# Mutating a minibinder against an HxlR family regulator

The starting design was a 94-residue helical minibinder, and its target was an HxlR family transcriptional regulator from Actinomycetes. None of these binders was made or tested in a lab; all structures and binding effects are predictions.

Target sequence: MNERFGSRQGAATDERVRAVFSLLSSWRTASAIGSLESGPKRFGALLREMDGVSPKVLTRTLRRLEGFGMVRRQVYPAVPAHVEYSLTKLGESVAAPLLELRFWVETNTGSLGGDGSEER

Starting design: MSREEIAKLFSDKIEDLADDNHGDKLIDLLDDLEALVVGGNADAIVEKMIEIADFVKKNKDDKAIEVVKELAEISYPVYKNSSKAKELLEVIKQ

Predicted structure:
């Protein structure tokens, strides 16, 4: 029998899982996915909806999401043309898990420790 | 230089303007332009650059005007064959 689940395959899968978790560990990533769940948006709309996010951080977040195939930067052929961001099918599939995690955090805020979460 | 390499140079210039809080409209237009430099046709690139140039000149944003001129120079190989390239060059000379 040909064993296809040796350590090489397991290691590659672990590296992909770690990379995706690294991306998703940022609340900014969850916020971007959540903002796009209502439909395609322009960069400025995303920036306004994501409180406390700088343009540089939003650009980095969107490019990482594009790189993993969760977001698409879409060119609309108007004159002049314009660009919007949208979730792919993969991006849509991760939105529900991320929203459930956010809900858990919000529900348990009173039980969570101290003020060590001053992030800006 | 490839279109992706040109777009990376664009990204640096666009980020410089984004730090100055030039407003959502300019940010949207510059984000549009970066995407078009990567994958759009030459006419679409020029049309967007003209829109940006007109916008920044109307608002008398001297820093943004200079960035637009620089972006037009950097990207010239990508749009030189556009029928509208002459119009762009006239708009940015003023």
């Amino acid at each position: 029998m040909n064993e296809r689940f040796g350590s090489r395959q397991g290691a590659a899968t672990d590296e992909r899982v770690r990379a995706v978790f690294s991306l998703l560990s940022s609340w900014r990533t969850a916020s971007a996915i959540g903002s796009l769940e209502s439909g395609p948006k322009r960069f400025g709309a995303l920036l306004r909806e994501m409180d406390g996010v700088s343009p540089k951080v939003l650009t980095r977040t969107l490019r990482r999401l594009e790189g993993f195939g969760m977001v698409r930067r879409q060119v609309y052929p108007a004159v002049p043309a314009h660009v919007e961001y949208s979730l792919t099918k993969l991006g849509e599939s991760v939105a529900a898990p991320l929203l459930e995690l956010r809900f858990w955090v919000e529900t348990n805020t009173g039980s969570l420790g101290g003020d060590g979460s001053e992030e800006r | 230089m490839s279109r992706e390499e040109i777009a990376k140079l664009f990204s640096d210039k666009i980020e410089d303007l984004a730090d100055d809080n030039h407003g959502d409209k300019l940010i949207d237009l510059l984000d549009d332009l970066e995407a078009l430099v990567v994958g759009g046709n030459a006419d679409a690139i020029v049309e967007k650059m003209i829109e940006i140039a007109d916008f920044v000149k109307k608002n008398k944003d001297d820093k943004a005007i200079e960035v637009v001129k620089e972006l037009a120079e950097i990207s010239y190989p990508v749009y030189k064959n556009s029928s509208k390239a002459k119009e762009l060059l006239e708009v940015i000379k003023q």

The binder laid its acidic second helix across an arginine-rich surface. Its Asp24, Asp31 and Asp32 formed salt bridges with target Arg48, Arg73 and Arg42, respectively, while its Ile27 rested against target Phe43. On the flanks, helix 1 reached target Lys56 and helix 3 met the target loop around Pro80.

## D31P/K48F

The predicted verdict on D31P/K48F was greatly reduced binding. Binder Asp31 had bonded to target Arg73 and Tyr85, and binder Lys48 to the backbone of target Ala81. The variant could not be placed reliably on the target. Proline may have distorted helix 2, but the effects of the two mutations could not be separated.

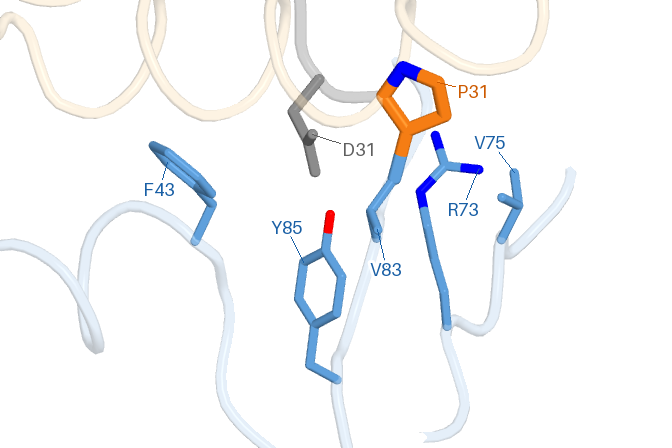
D31P, with the old side chain in gray, the new one in orange, and target residues including Phe43, Arg73 and Tyr85 in blue. Only one of the repeated predictions is pictured each time, with dashes for its possible hydrogen bonds; the text counts only contacts that most of the models share.

## E51L

Modelled binding after E51L was worse than that of the starting design. Glu51, in binder helix 3, had leaned on target Pro80. Leucine might seem a natural partner for a proline ring, but no dependable complex emerged to explain the loss.

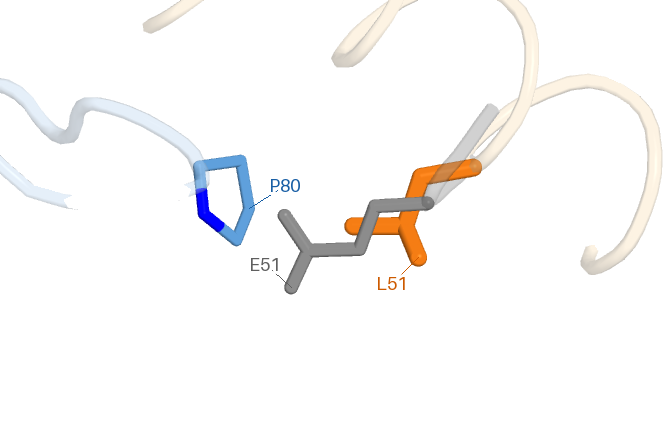
E51L beside target Pro80.

## E15Q/D31I

With E15Q/D31I, the predicted association deteriorated sharply. Binder Glu15 had touched target Lys56, and binder Asp31 had paired with target Arg73. Both charges disappeared and the binding mode became uncertain, so the starting sequence remained the working design.

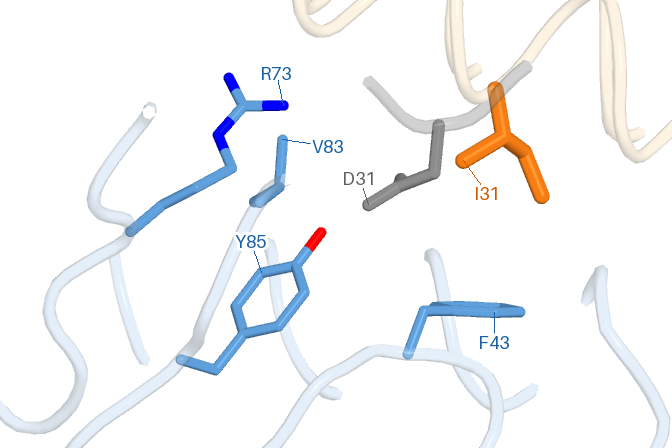
D31I among target Phe43, Arg73, Val83 and Tyr85.

## D31Q

Against the target, the D31Q form was predicted to perform better than the working design, and replaced it. Gln31 gave up the salt bridge to target Arg73 and the contact with Phe43, but kept the hydrogen bond to Tyr85 and settled against Val83.

The binder also shifted. Its Glu15 left target Lys56 for a salt bridge with Arg63, its Ala35 gained target Ala81 and His82, and its Asp32 let go of target Val83. Position 31 apparently did not need a charge, and the gain may have come partly from this repositioning.

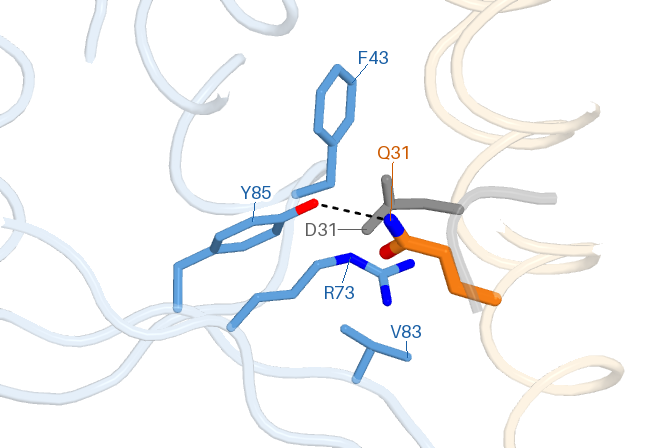
D31Q with target Phe43, Arg73, Val83 and Tyr85.

## S11E/L36Y

Carrying S11E/L36Y, the binder formed a stronger modelled interaction than the working design, and both mutations were kept. In helix 1, Ser11 had only grazed target Arg73, whereas the longer, acidic Glu11 lay against it and formed a salt bridge, despite approaching target Glu66. Binder Tyr36 touched target Ala81, as leucine had. The salt bridge is a plausible explanation, although neither mutation was tried alone.

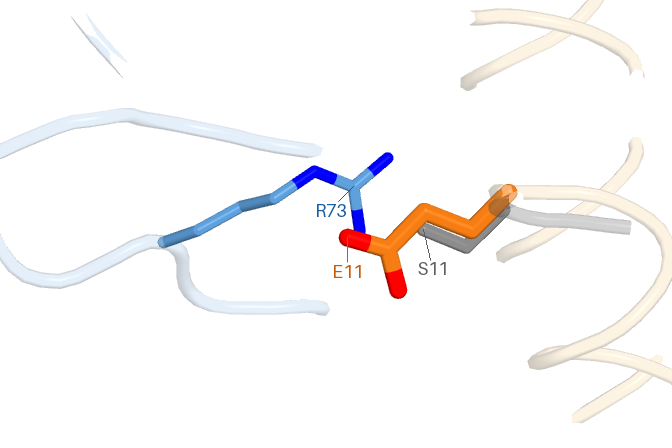
S11E beside target Arg73.

## L17V

L17V came out as a predicted gain and joined D31Q and S11E/L36Y in the working design. Neither leucine nor valine at this helix 1 position made lasting contact with the target. Binder Glu11 did lose its unfavorable proximity to target Glu66, so the smaller side chain may have helped indirectly by adjusting how the helix sat.

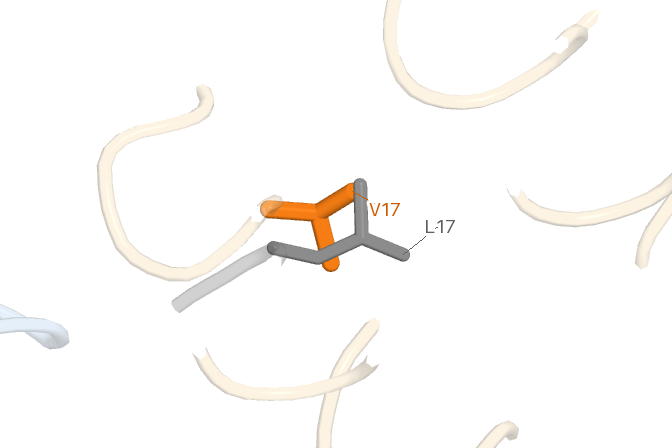
L17V, with no target residue near enough to be drawn.

## Q31I

For Q31I, the computed verdict was much weaker binding. Isoleucine could not replace glutamine's hydrogen bond to target Tyr85, and the variant found no convincing placement. Aspartate and glutamine had both supplied that bond, while every variant with proline or isoleucine here fared badly, suggesting that the site needs a polar partner.

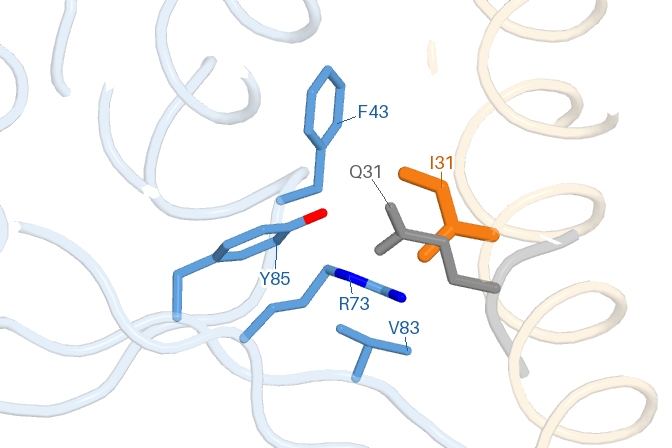
Q31I surrounded by target Phe43, Arg73, Val83 and Tyr85.

## I27A

Predicted binding after I27A was far worse than that of the working design. Alanine still touched target Phe43, but offered the ring much less nonpolar surface, which probably loosened the fit. Elsewhere, binder Glu11 switched from target Arg73 to Arg63, and binder Asp12 lost its own salt bridge to that arginine.

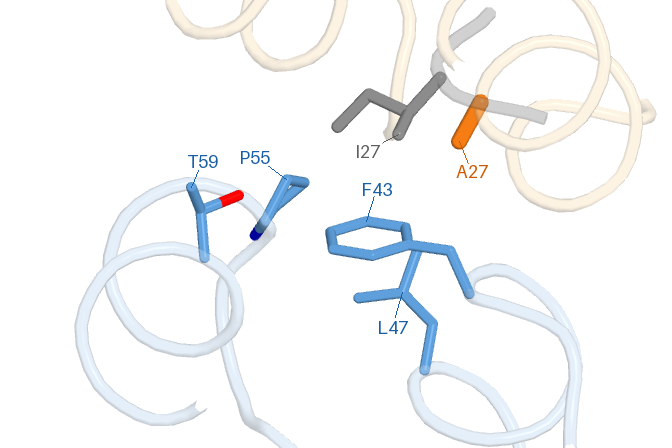
I27A near target Phe43, Leu47, Pro55 and Thr59.

## G23V

With G23V, the association seemed to weaken in the model. Gly23, in binder helix 2, had only brushed target Pro55, and valine made fuller contact. However, binder Ala18 came away from target Lys56. The extra bulk may have displaced the neighboring binder loop, outweighing the added packing.

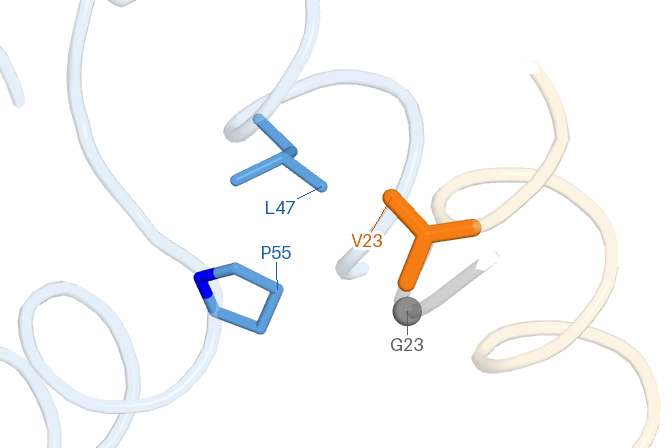
G23V next to target Leu47 and Pro55.

## D28S

The D28S form performed far worse than the working design in the predictions. Binder Asp28 had nestled against target Arg42, with backbone-mediated hydrogen bonds to both Arg42 and Gly44. Serine scarcely reached either. Although it can hydrogen-bond, it was probably too short to stand in for the carboxylate, and it lacked the charge.

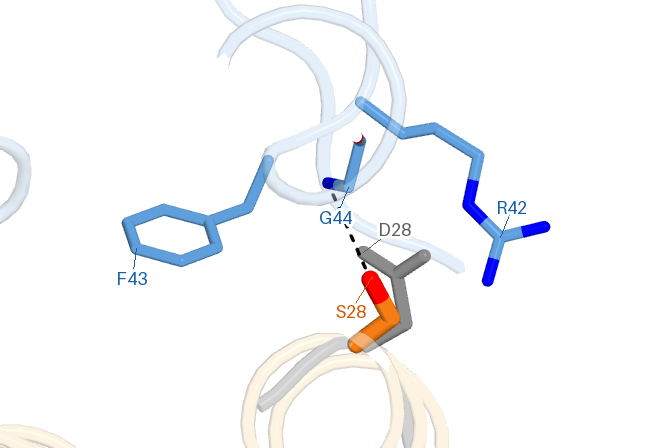
D28S facing target Arg42, Phe43 and Gly44.

## I14L/D19V

Carrying I14L/D19V, the binder was expected to interact more weakly than the working design. Its position 14 made no consistent target contact before or after. Asp19, in a binder loop, had rested on target Lys56, which valine only skimmed, and binder Glu15 lost contact with target Thr59. Removing an acid beside a lysine could explain the decline, though I14L may have contributed.

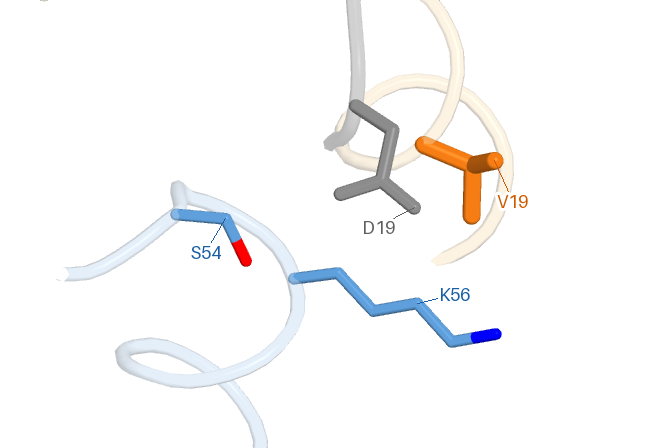
D19V near target Ser54 and Lys56.

## D32F

D32F registered as a large predicted loss. Binder Asp32 had formed a salt bridge with target Arg42 and sat against His82. With phenylalanine there was no trustworthy bound arrangement, perhaps because a bulky, uncharged ring suited this polar spot poorly.

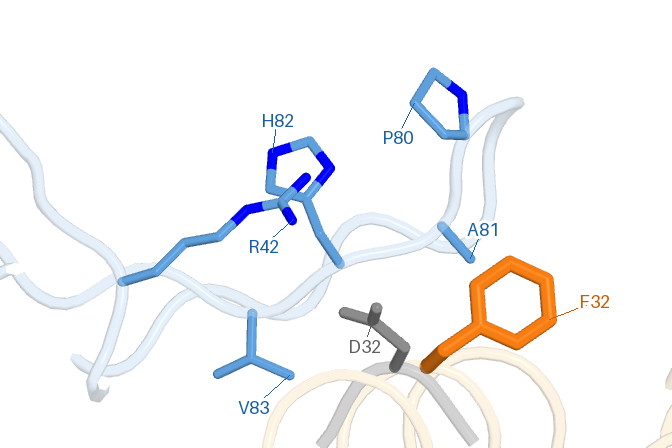
D32F with target Arg42 and the stretch from Pro80 to Val83.

## D19V/I27A

The modelled verdict on D19V/I27A was a steep drop in binding. Binder Val19 had no stable hold on target Lys56, and binder Ala18 lost that contact too, while Ala27 still touched target Phe43. I27A had been very damaging alone, so this variant said little about D19V.

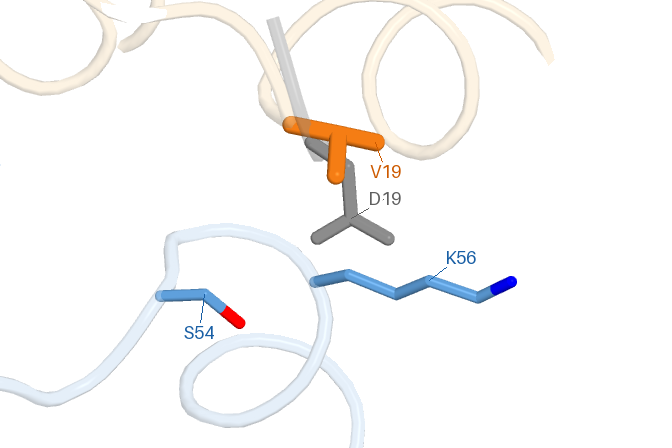
D19V alongside target Ser54 and Lys56.

## D32N

After D32N, computed binding fell far below that of the working design. Asparagine is nearly the size of aspartate, yet it lost the salt bridge and made only glancing contact with target Arg42, Ala81 and His82. Binder Asp28 also lost its grip on target Arg42. Such a conservative swap pointed to charge as the key property at position 32.

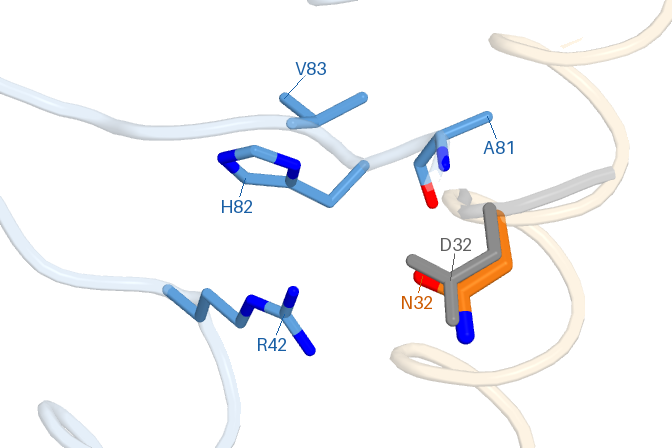
D32N near target Arg42, Ala81, His82 and Val83.

## D32R

With D32R, the modelled association worsened greatly. The new arginine hydrogen-bonded to the backbone of target Ala81, but put a positive charge beside target Arg42, likely turning attraction into repulsion. Binder Asp28 again parted from that arginine, and binder Asp24 lost its salt bridge to target Arg48.

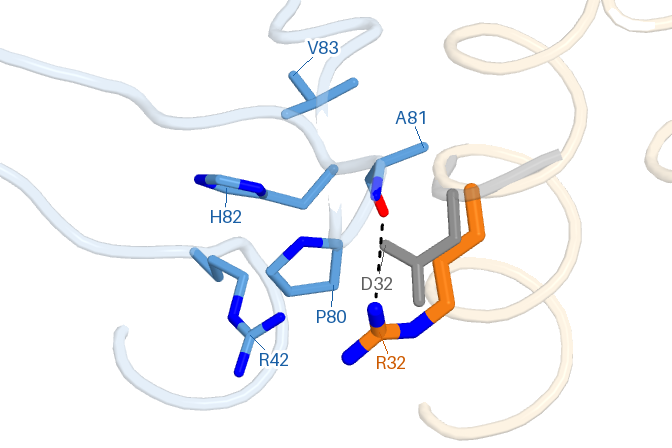
D32R among target residues including Arg42, Ala81 and His82.

## E15R

The E15R form was predicted to perform far worse than the working design. Arginine preserved the contact with target Thr59, but replaced the salt bridge to target Arg63 with two neighboring positive charges. Binder Asp12 lost its bridge to the same residue, suggesting that the reversal unsettled the acidic patch on helix 1.

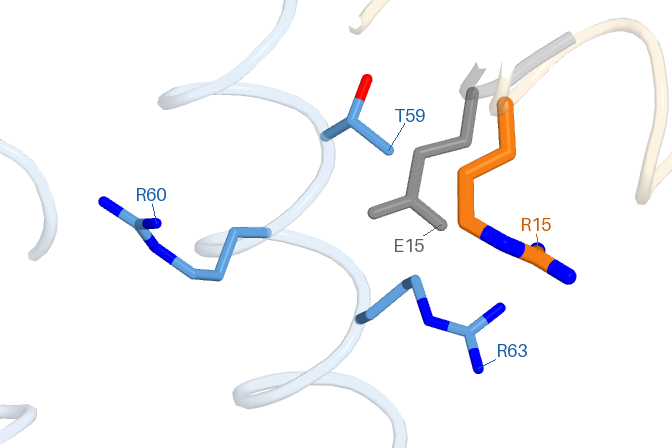
E15R opposite target Thr59, Arg60 and Arg63.

## D32W

Carrying D32W, the binder had a far weaker predicted interaction than the working design. Tryptophan could not reproduce aspartate's salt bridge to target Arg42, and the binder's position was left unresolved. Like every other replacement tried here, it removed the negative charge, and its size may have added to the problem.

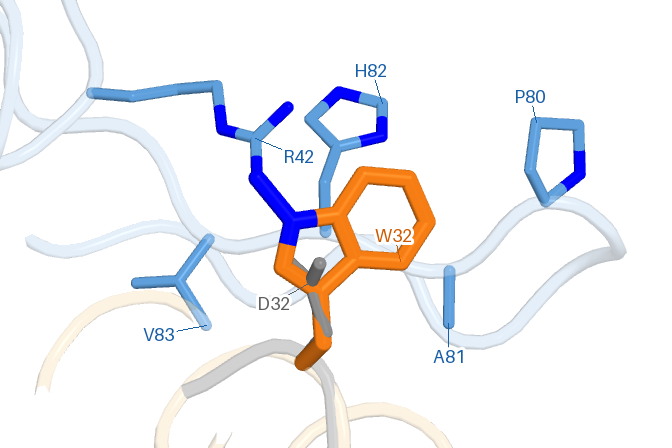
D32W beside target Arg42, Pro80, Ala81, His82 and Val83.

## The final design: S11E/L17V/D31Q/L36Y

The best design carried S11E/L17V/D31Q/L36Y. It was predicted to bind far better than the start, with a confidently modelled interface.

Final sequence: MSREEIAKLFEDKIEDVADDNHGDKLIDLLQDLEAYVVGGNADAIVEKMIEIADFVKKNKDDKAIEVVKELAEISYPVYKNSSKAKELLEVIKQ

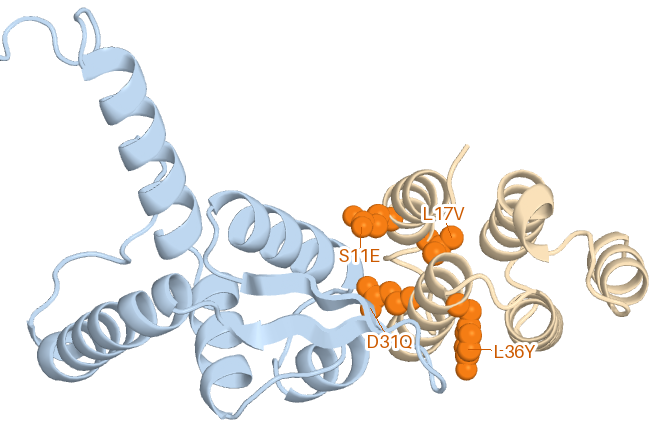
The final complex, with the target in pale blue, the binder in pale orange and the mutated side chains as orange spheres.

## What this target wants

The predictions favored an acidic binder face matched to the target's arginines. On helix 2, that meant aspartates at 28 and 32, engaging target Arg42 and the nearby backbone. On helix 1, it meant Asp12 and Glu15 facing target Arg63, and probably Glu11 reaching target Arg73. Binder Asp24 and Glu34 added salt bridges, though neither was varied.

Between the charges, the models preferred a substantial hydrophobic side chain at binder position 27 against target Phe43, and a hydrogen-bonding one at 31 for target Tyr85, where neutral glutamine beat aspartate. Away from the interface, valine was preferred to leucine at binder position 17.

The changes to avoid in the binder, by these predictions, were positive charges at 15 or 32, neutral residues at 32, smaller side chains at 27 or 28, and nonpolar ones at 31. Extra hydrophobic bulk at the edges, as in G23V and E51L, was also disfavored.